Fitting a minibinder to a leucine-rich repeat surface

This site is a stretch of β-strands and loops where acidic side chains lie among hydrophobic ones. Covering the greasy parts also risks stripping water from nearby charges, which then need new partners. The target is a leucine-rich repeat domain-containing protein from an unclassified Butyrivibrio, and the binder is a 63-residue miniprotein.

Target sequence: MQCIDTDISSIDTGLFPKLRDLQIGGTKIDSIDLSNNPELEALDVSDTVIGNLDLSNNPKLMAVHCSNCDNLCSLDLKNNPHIQEISIDYSGISKLDVSGFSEINTVVCDMDDEILGCDERLILRRDK

Starting binder: LPASLLPSGDPKDPSYAMRAVFWYPRYGYSFEEIIDYLANERGFSEEAIEFAKLYERVRRRNQ

Computed backbone of the complex, before any changes:
């Protein structure tokens, strides 16, 4: 589902229980309920004002893009064992520990962000 | 390439180029098609394009 560059401020994801891909980048959405999306594999919330992201019901999630999410200050991935890609560049997140993620292959962040638990070759840093 | 797969934004911002390299392949577009589109149709800067190429290289190395 691709809901980009719209004035949409909410979406009822419970209407799409088999959703695997969700892109809401550039929308006015400030919160998203993903508790009814157990098949979700890829999420892009970049360029939103989202301040909280509950991923506890998304065990198949492989990629999360939070680029330019100034209001997102933490990301809890304890229930997302299959994460391969994470983007936190220009977010409120400054520290990310990925030591528990055996499938991690790419982390995108700011120059000053502290990334723990992966090979430096997996980390892509943007200038501020 | 369908513009609905990539939000409008600053073509100097590497995050849009990176996300194009992430999203377009899921809908059957090749890396070469994506780079050509970004450079020639969307007017992305050389710096943003180089970041997208580095992103692709990192992802392929680990597959």

Every structure and outcome here is a model's prediction, untested by experiment. Each round alters the binder and compares the result with the running best, initially the starting design.

Q: Would lysine in place of Arg26, in helix 1, make a stronger or a weaker candidate?

A: Neither; the two are predicted to be about equivalent. Lysine keeps the salt bridge to target Asp21, suggesting that either positive side chain serves. Arginine stays.

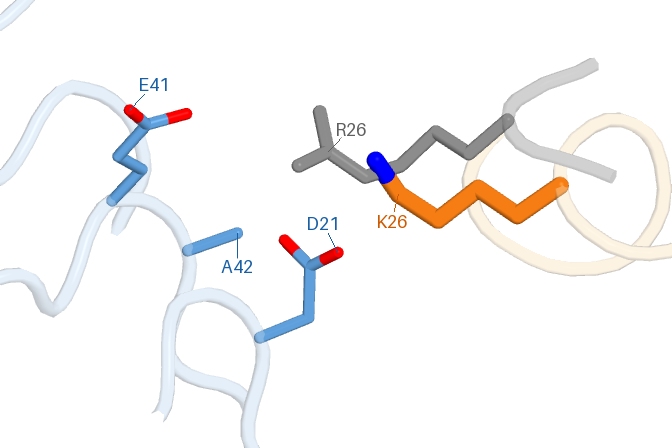
Lysine in place of Arg26 near target Asp21, with the old side chain gray, the new one orange and target residues blue. These views use one predicted model apiece and draw its polar contacts as dashes; the description keeps to bonds found in a majority of the models.

Q: Would tryptophan in place of Arg59, in helix 3, hurt the binder's grip?

A: Yes, predicted binding weakens. Arginine pairs with target Glu85, which a bulky, neutral ring cannot do in the same way. The variant has no reliable placement on the target, so that explanation is tentative.

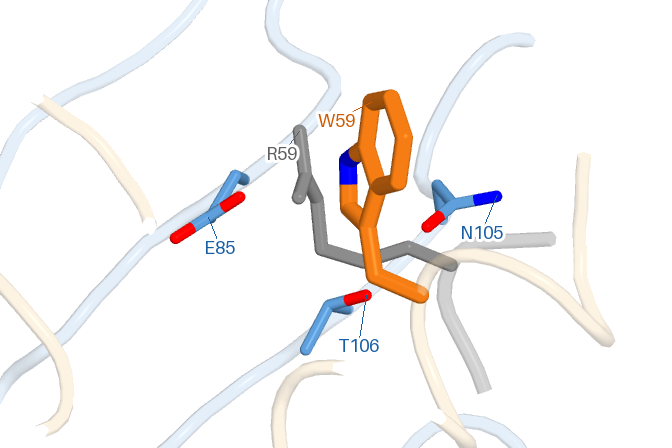
Tryptophan in place of Arg59, with target Glu85, Asn105 and Thr106.

Q: Which way does affinity move with tyrosine in place of Ser15 (helix 1) and serine in place of Arg61 (helix 3)?

A: Downward, the model predicts. Where Ser15 only grazes the target, tyrosine reaches its Ser46 and Ser67, and Ser61 removes a positive charge near target Arg121. However, binder Asp13 loses its hydrogen bond to target Asn68, and binder Phe51 leaves target Val108. Either change could be responsible.

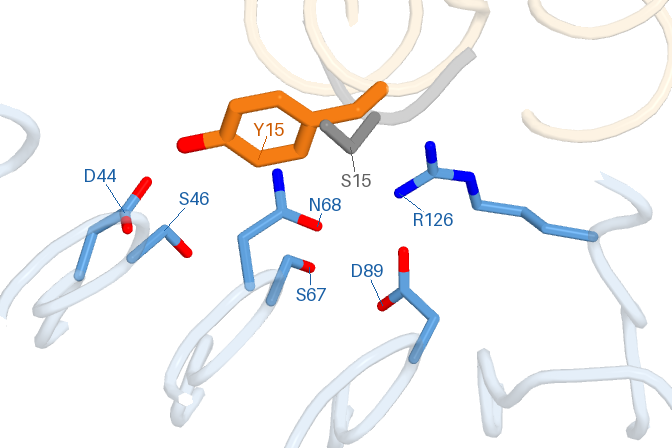
Tyrosine in place of Ser15, with target Ser46, Ser67 and Asn68.

Q: Would lysine in place of Arg19 (helix 1), with histidine in place of Asn62 (helix 3), make a stronger or a weaker candidate?

A: Weaker, by prediction. Lysine hydrogen-bonds to target Ser67 but lacks arginine's salt bridges to target Asp44 and Asp47. Histidine still touches target Asn105 but loses asparagine's hydrogen bond to its backbone. Both losses may matter.

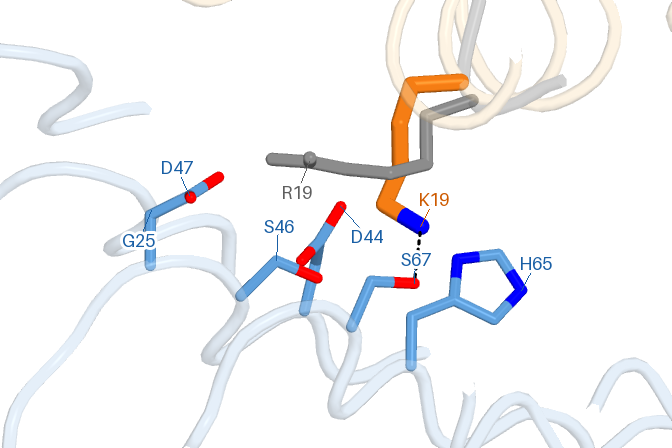
Lysine in place of Arg19, with target Asp44, Asp47 and Ser67.

Q: Would asparagine in place of Tyr16 and glycine in place of Arg19, both in helix 1, hurt the grip?

A: Yes, binding is expected to weaken. Position 16 has no lasting target contact either way, while glycine gives up all of Arg19's contacts and tends to loosen helices. Glycine is the likelier cause, though this pair cannot prove it.

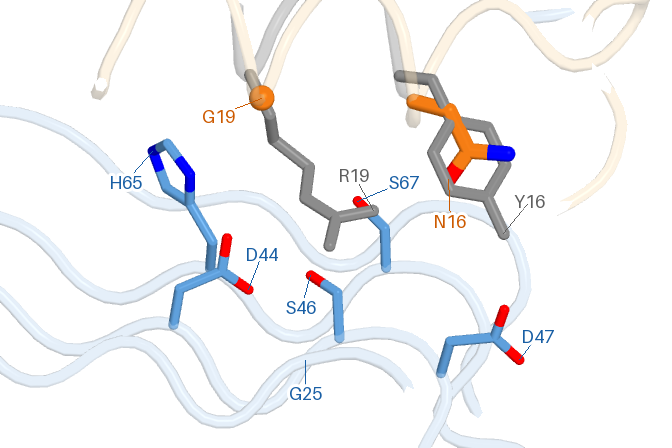
Glycine in place of Arg19 and asparagine in place of Tyr16, with target Asp44, Ser46 and Asp47.

Q: Which way does affinity move with arginine in place of Ser15?

A: Downward, as modelled. Arginine gains a salt bridge to target Asp47, but the binder's Asp13 and Phe51 lose their respective contacts with target Asn68 and Val108, as in the tyrosine variant. A large side chain here may disturb how the binder sits, so serine stays.

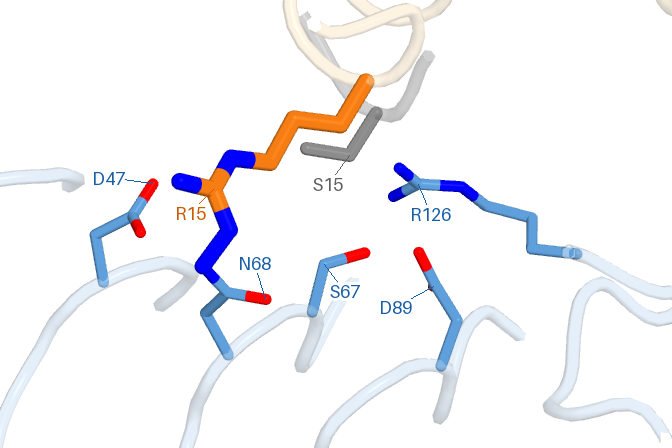
Arginine in place of Ser15, with target Asp47 and Asn68.

Q: Would asparagine in place of Pro7, in the loop before helix 1, make a stronger or a weaker candidate?

A: Neither, the prediction suggests. Proline rests against target Ile4, while asparagine only brushes the nearby surface. That contact seems dispensable, but the running best is unchanged.

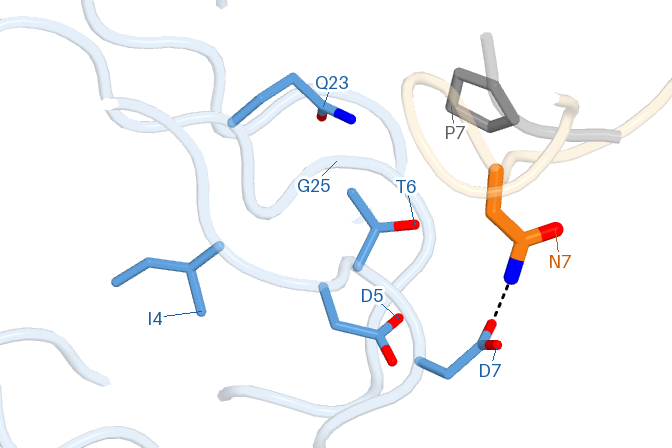
Asparagine in place of Pro7, with target Ile4, Thr6 and Gln23.

Q: Would glycine in place of Ser8, in the same loop, hurt the grip?

A: No, predicted binding improves. Neither residue holds a steady target contact, but binder Ser15 gains a hydrogen bond to target Arg126, and binder Arg61 to the backbone of target Arg121. A more flexible loop may let the binder settle differently. Gly8 joins the running best.

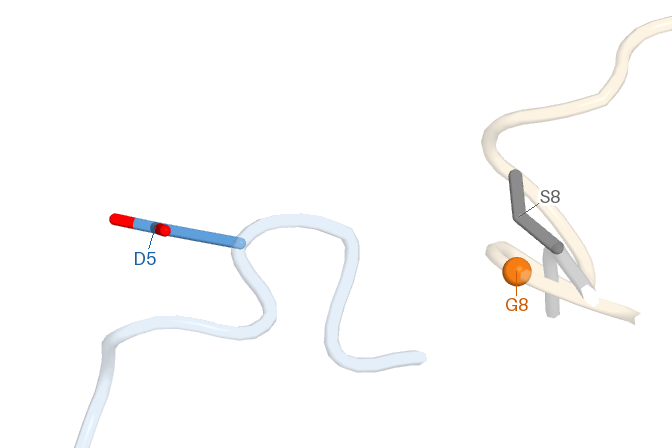
Glycine in place of Ser8, with target Asp5.

Q: Which way does affinity move with asparagine in place of Leu6 (loop) and alanine in place of Tyr55 (helix 3)?

A: Sharply downward in the prediction. Leu6 lies against target Gln23, while Tyr55 hydrogen-bonds to target Glu85 and covers Thr106, Val108 and Leu124. Losing that ring looks costly, but the changes come together and the variant finds no dependable binding position.

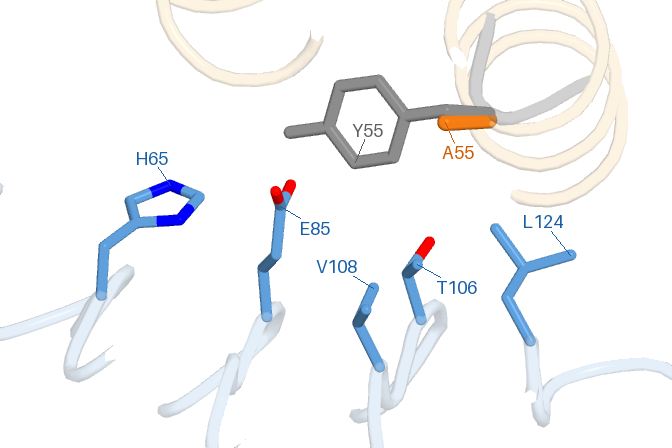
Alanine in place of Tyr55, overlaid on the earlier design's pose, with target Glu85, Val108 and Leu124.

Q: Would glutamate in place of Val58 and leucine in place of Arg61, both in helix 3, make a stronger or a weaker candidate?

A: Weaker, the model suggests. Glutamate retains valine's contact with target Leu124 but puts a charge beside that greasy side chain. Leucine loses arginine's hydrogen bond to the backbone of target Arg121. Either could explain the drop.

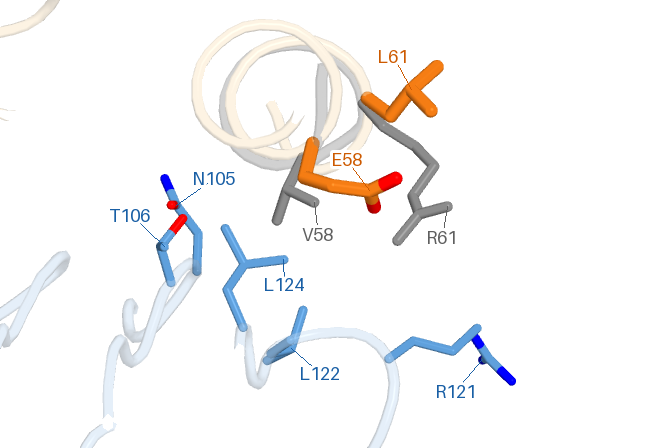
Glutamate in place of Val58 and leucine in place of Arg61, with target Arg121 and Leu124.

Q: Would arginine in place of Pro25, in helix 1, hurt the grip?

A: No, binding is predicted to improve. Proline has no steady target contact and arginine only skims target Glu85, but neighboring binder Arg26 gains a salt bridge to target Glu41. Removing proline may relax the helix, and positive charge may suit this acidic surface. Arg25 is carried forward.

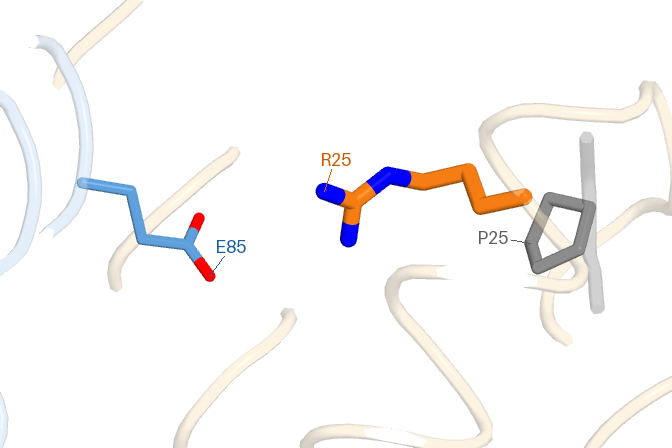
Arginine in place of Pro25, with target Glu85.

Q: Which way does affinity move with alanine in place of Arg19?

A: Steeply downward, by prediction. Arginine forms salt bridges to target Asp44 and Asp47, hydrogen-bonds to Ser46 and leans on His65; alanine hardly reaches the surface. This lone change isolates Arg19's importance. With the lysine and glycine variants, it suggests that arginine's reach and broad, charged tip both matter.

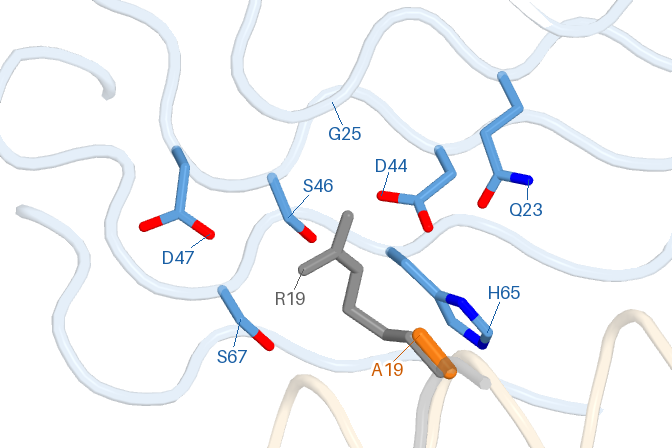
Alanine in place of Arg19, with target Asp44, Ser46, Asp47 and His65.

Q: Would aspartate in place of Pro7 (loop), with alanine in place of Phe22 (helix 1), make a stronger or a weaker candidate?

A: Much weaker, as computed. Aspartate gives up proline's contact, now with target Gln23, and brings negative charge near target Asp44. Alanine largely uncovers target Ala42, Ala63, His65 and Glu85, where the phenyl ring sat. Repulsion and lost packing may both contribute.

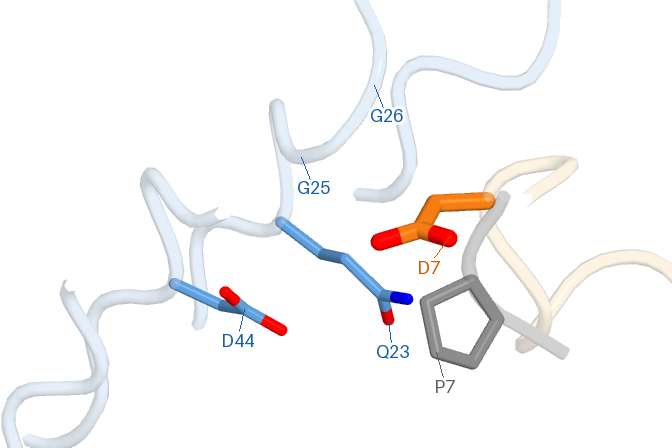
Aspartate in place of Pro7, with target Gln23, Gly25 and Asp44.

Q: Would tyrosine in place of Trp23, in helix 1, hurt the grip?

A: No, predicted binding holds about steady. Like tryptophan, tyrosine covers target Asp21, Gln23, Ala42 and Asp44, and its hydroxyl can reach the backbone of Leu43 and Asp44. Either hydrogen-bonding ring seems to fit. Tryptophan remains.

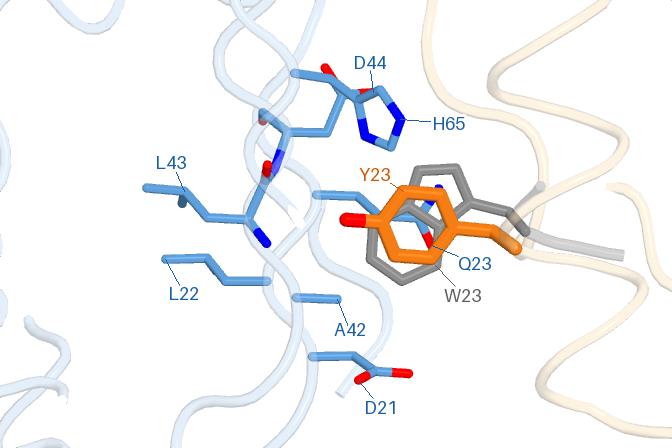
Tyrosine in place of Trp23, with target Gln23, Ala42, Leu43 and Asp44.

Q: Which way does affinity move with leucine in place of Arg26?

A: Downward, in the model. Leucine still touches target Asp21 but cannot form arginine's salt bridges to it and to target Glu41. Since lysine was tolerated, charge is probably what counts, and Arg26 stays.

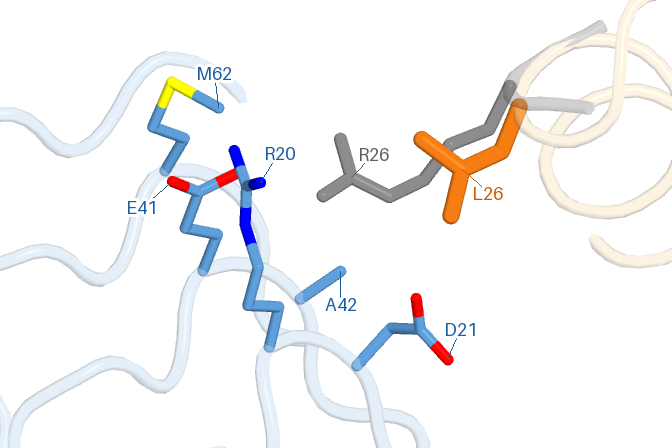
Leucine in place of Arg26, with target Asp21 and Glu41.

Q: Would serine in place of Gly8 (loop), with valine in place of Tyr16 (helix 1), make a stronger or a weaker candidate?

A: Stronger, the model predicts, and both enter the running best. Where glycine only skirts the target, the restored serine now hydrogen-bonds to the backbone of target Ile4. Position 16 still has no steady contact. Glycine was favored earlier, so position 8 may depend on its surroundings; neither change can be credited alone.

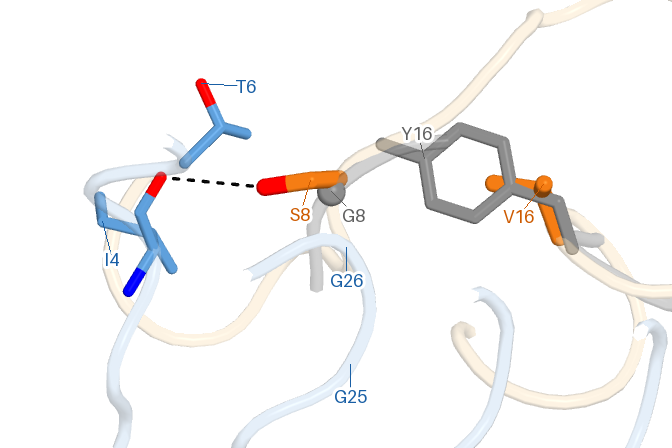
Serine in place of Gly8 and valine in place of Tyr16, with target Ile4 and Thr6.

Q: Would tyrosine in place of Trp23 hurt the grip of this updated binder?

A: No, binding is again expected to stay about level. Tyrosine covers much the same patch and hydrogen-bonds to the backbone of target Asp44. The binder's loop gains backbone hydrogen bonds while its Phe51 loses contact with target Val108 and Leu124, perhaps an even trade. Tryptophan is kept.

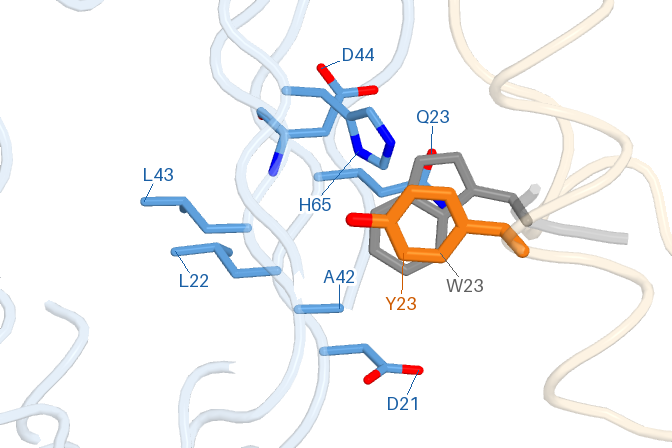
Tyrosine in place of Trp23, with target Asp21, Gln23, Ala42 and Asp44.

The best design overall differs from the start only by valine in place of Tyr16 and arginine in place of Pro25. It is a far better candidate by prediction, with a confidently modelled interface.

Final binder: LPASLLPSGDPKDPSVAMRAVFWYRRYGYSFEEIIDYLANERGFSEEAIEFAKLYERVRRRNQ

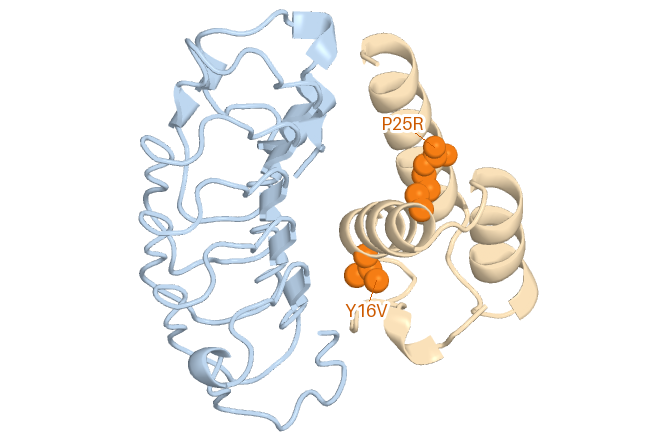
The final complex, with the target pale blue, the binder pale orange and side chains that differ from the start as orange spheres.

For this target, the predictions favor positive side chains facing its acidic patches: arginine at binder position 19 for target Asp44 and Asp47, and arginine or probably lysine at 26 for target Asp21. Between them, binder position 23 takes tryptophan or tyrosine. The binder's Phe22, Phe51, Tyr55 and Val58 supply packing worth preserving, though none was changed alone. Away from the main contacts, arginine is preferred to proline at 25.

The predictions argue against shortening Arg19, removing the charge at 26, or putting bulk at 15 or tryptophan at 59. More tentatively, they discourage acidic side chains at 7 and 58, and alanine in place of the rings at 22 and 55.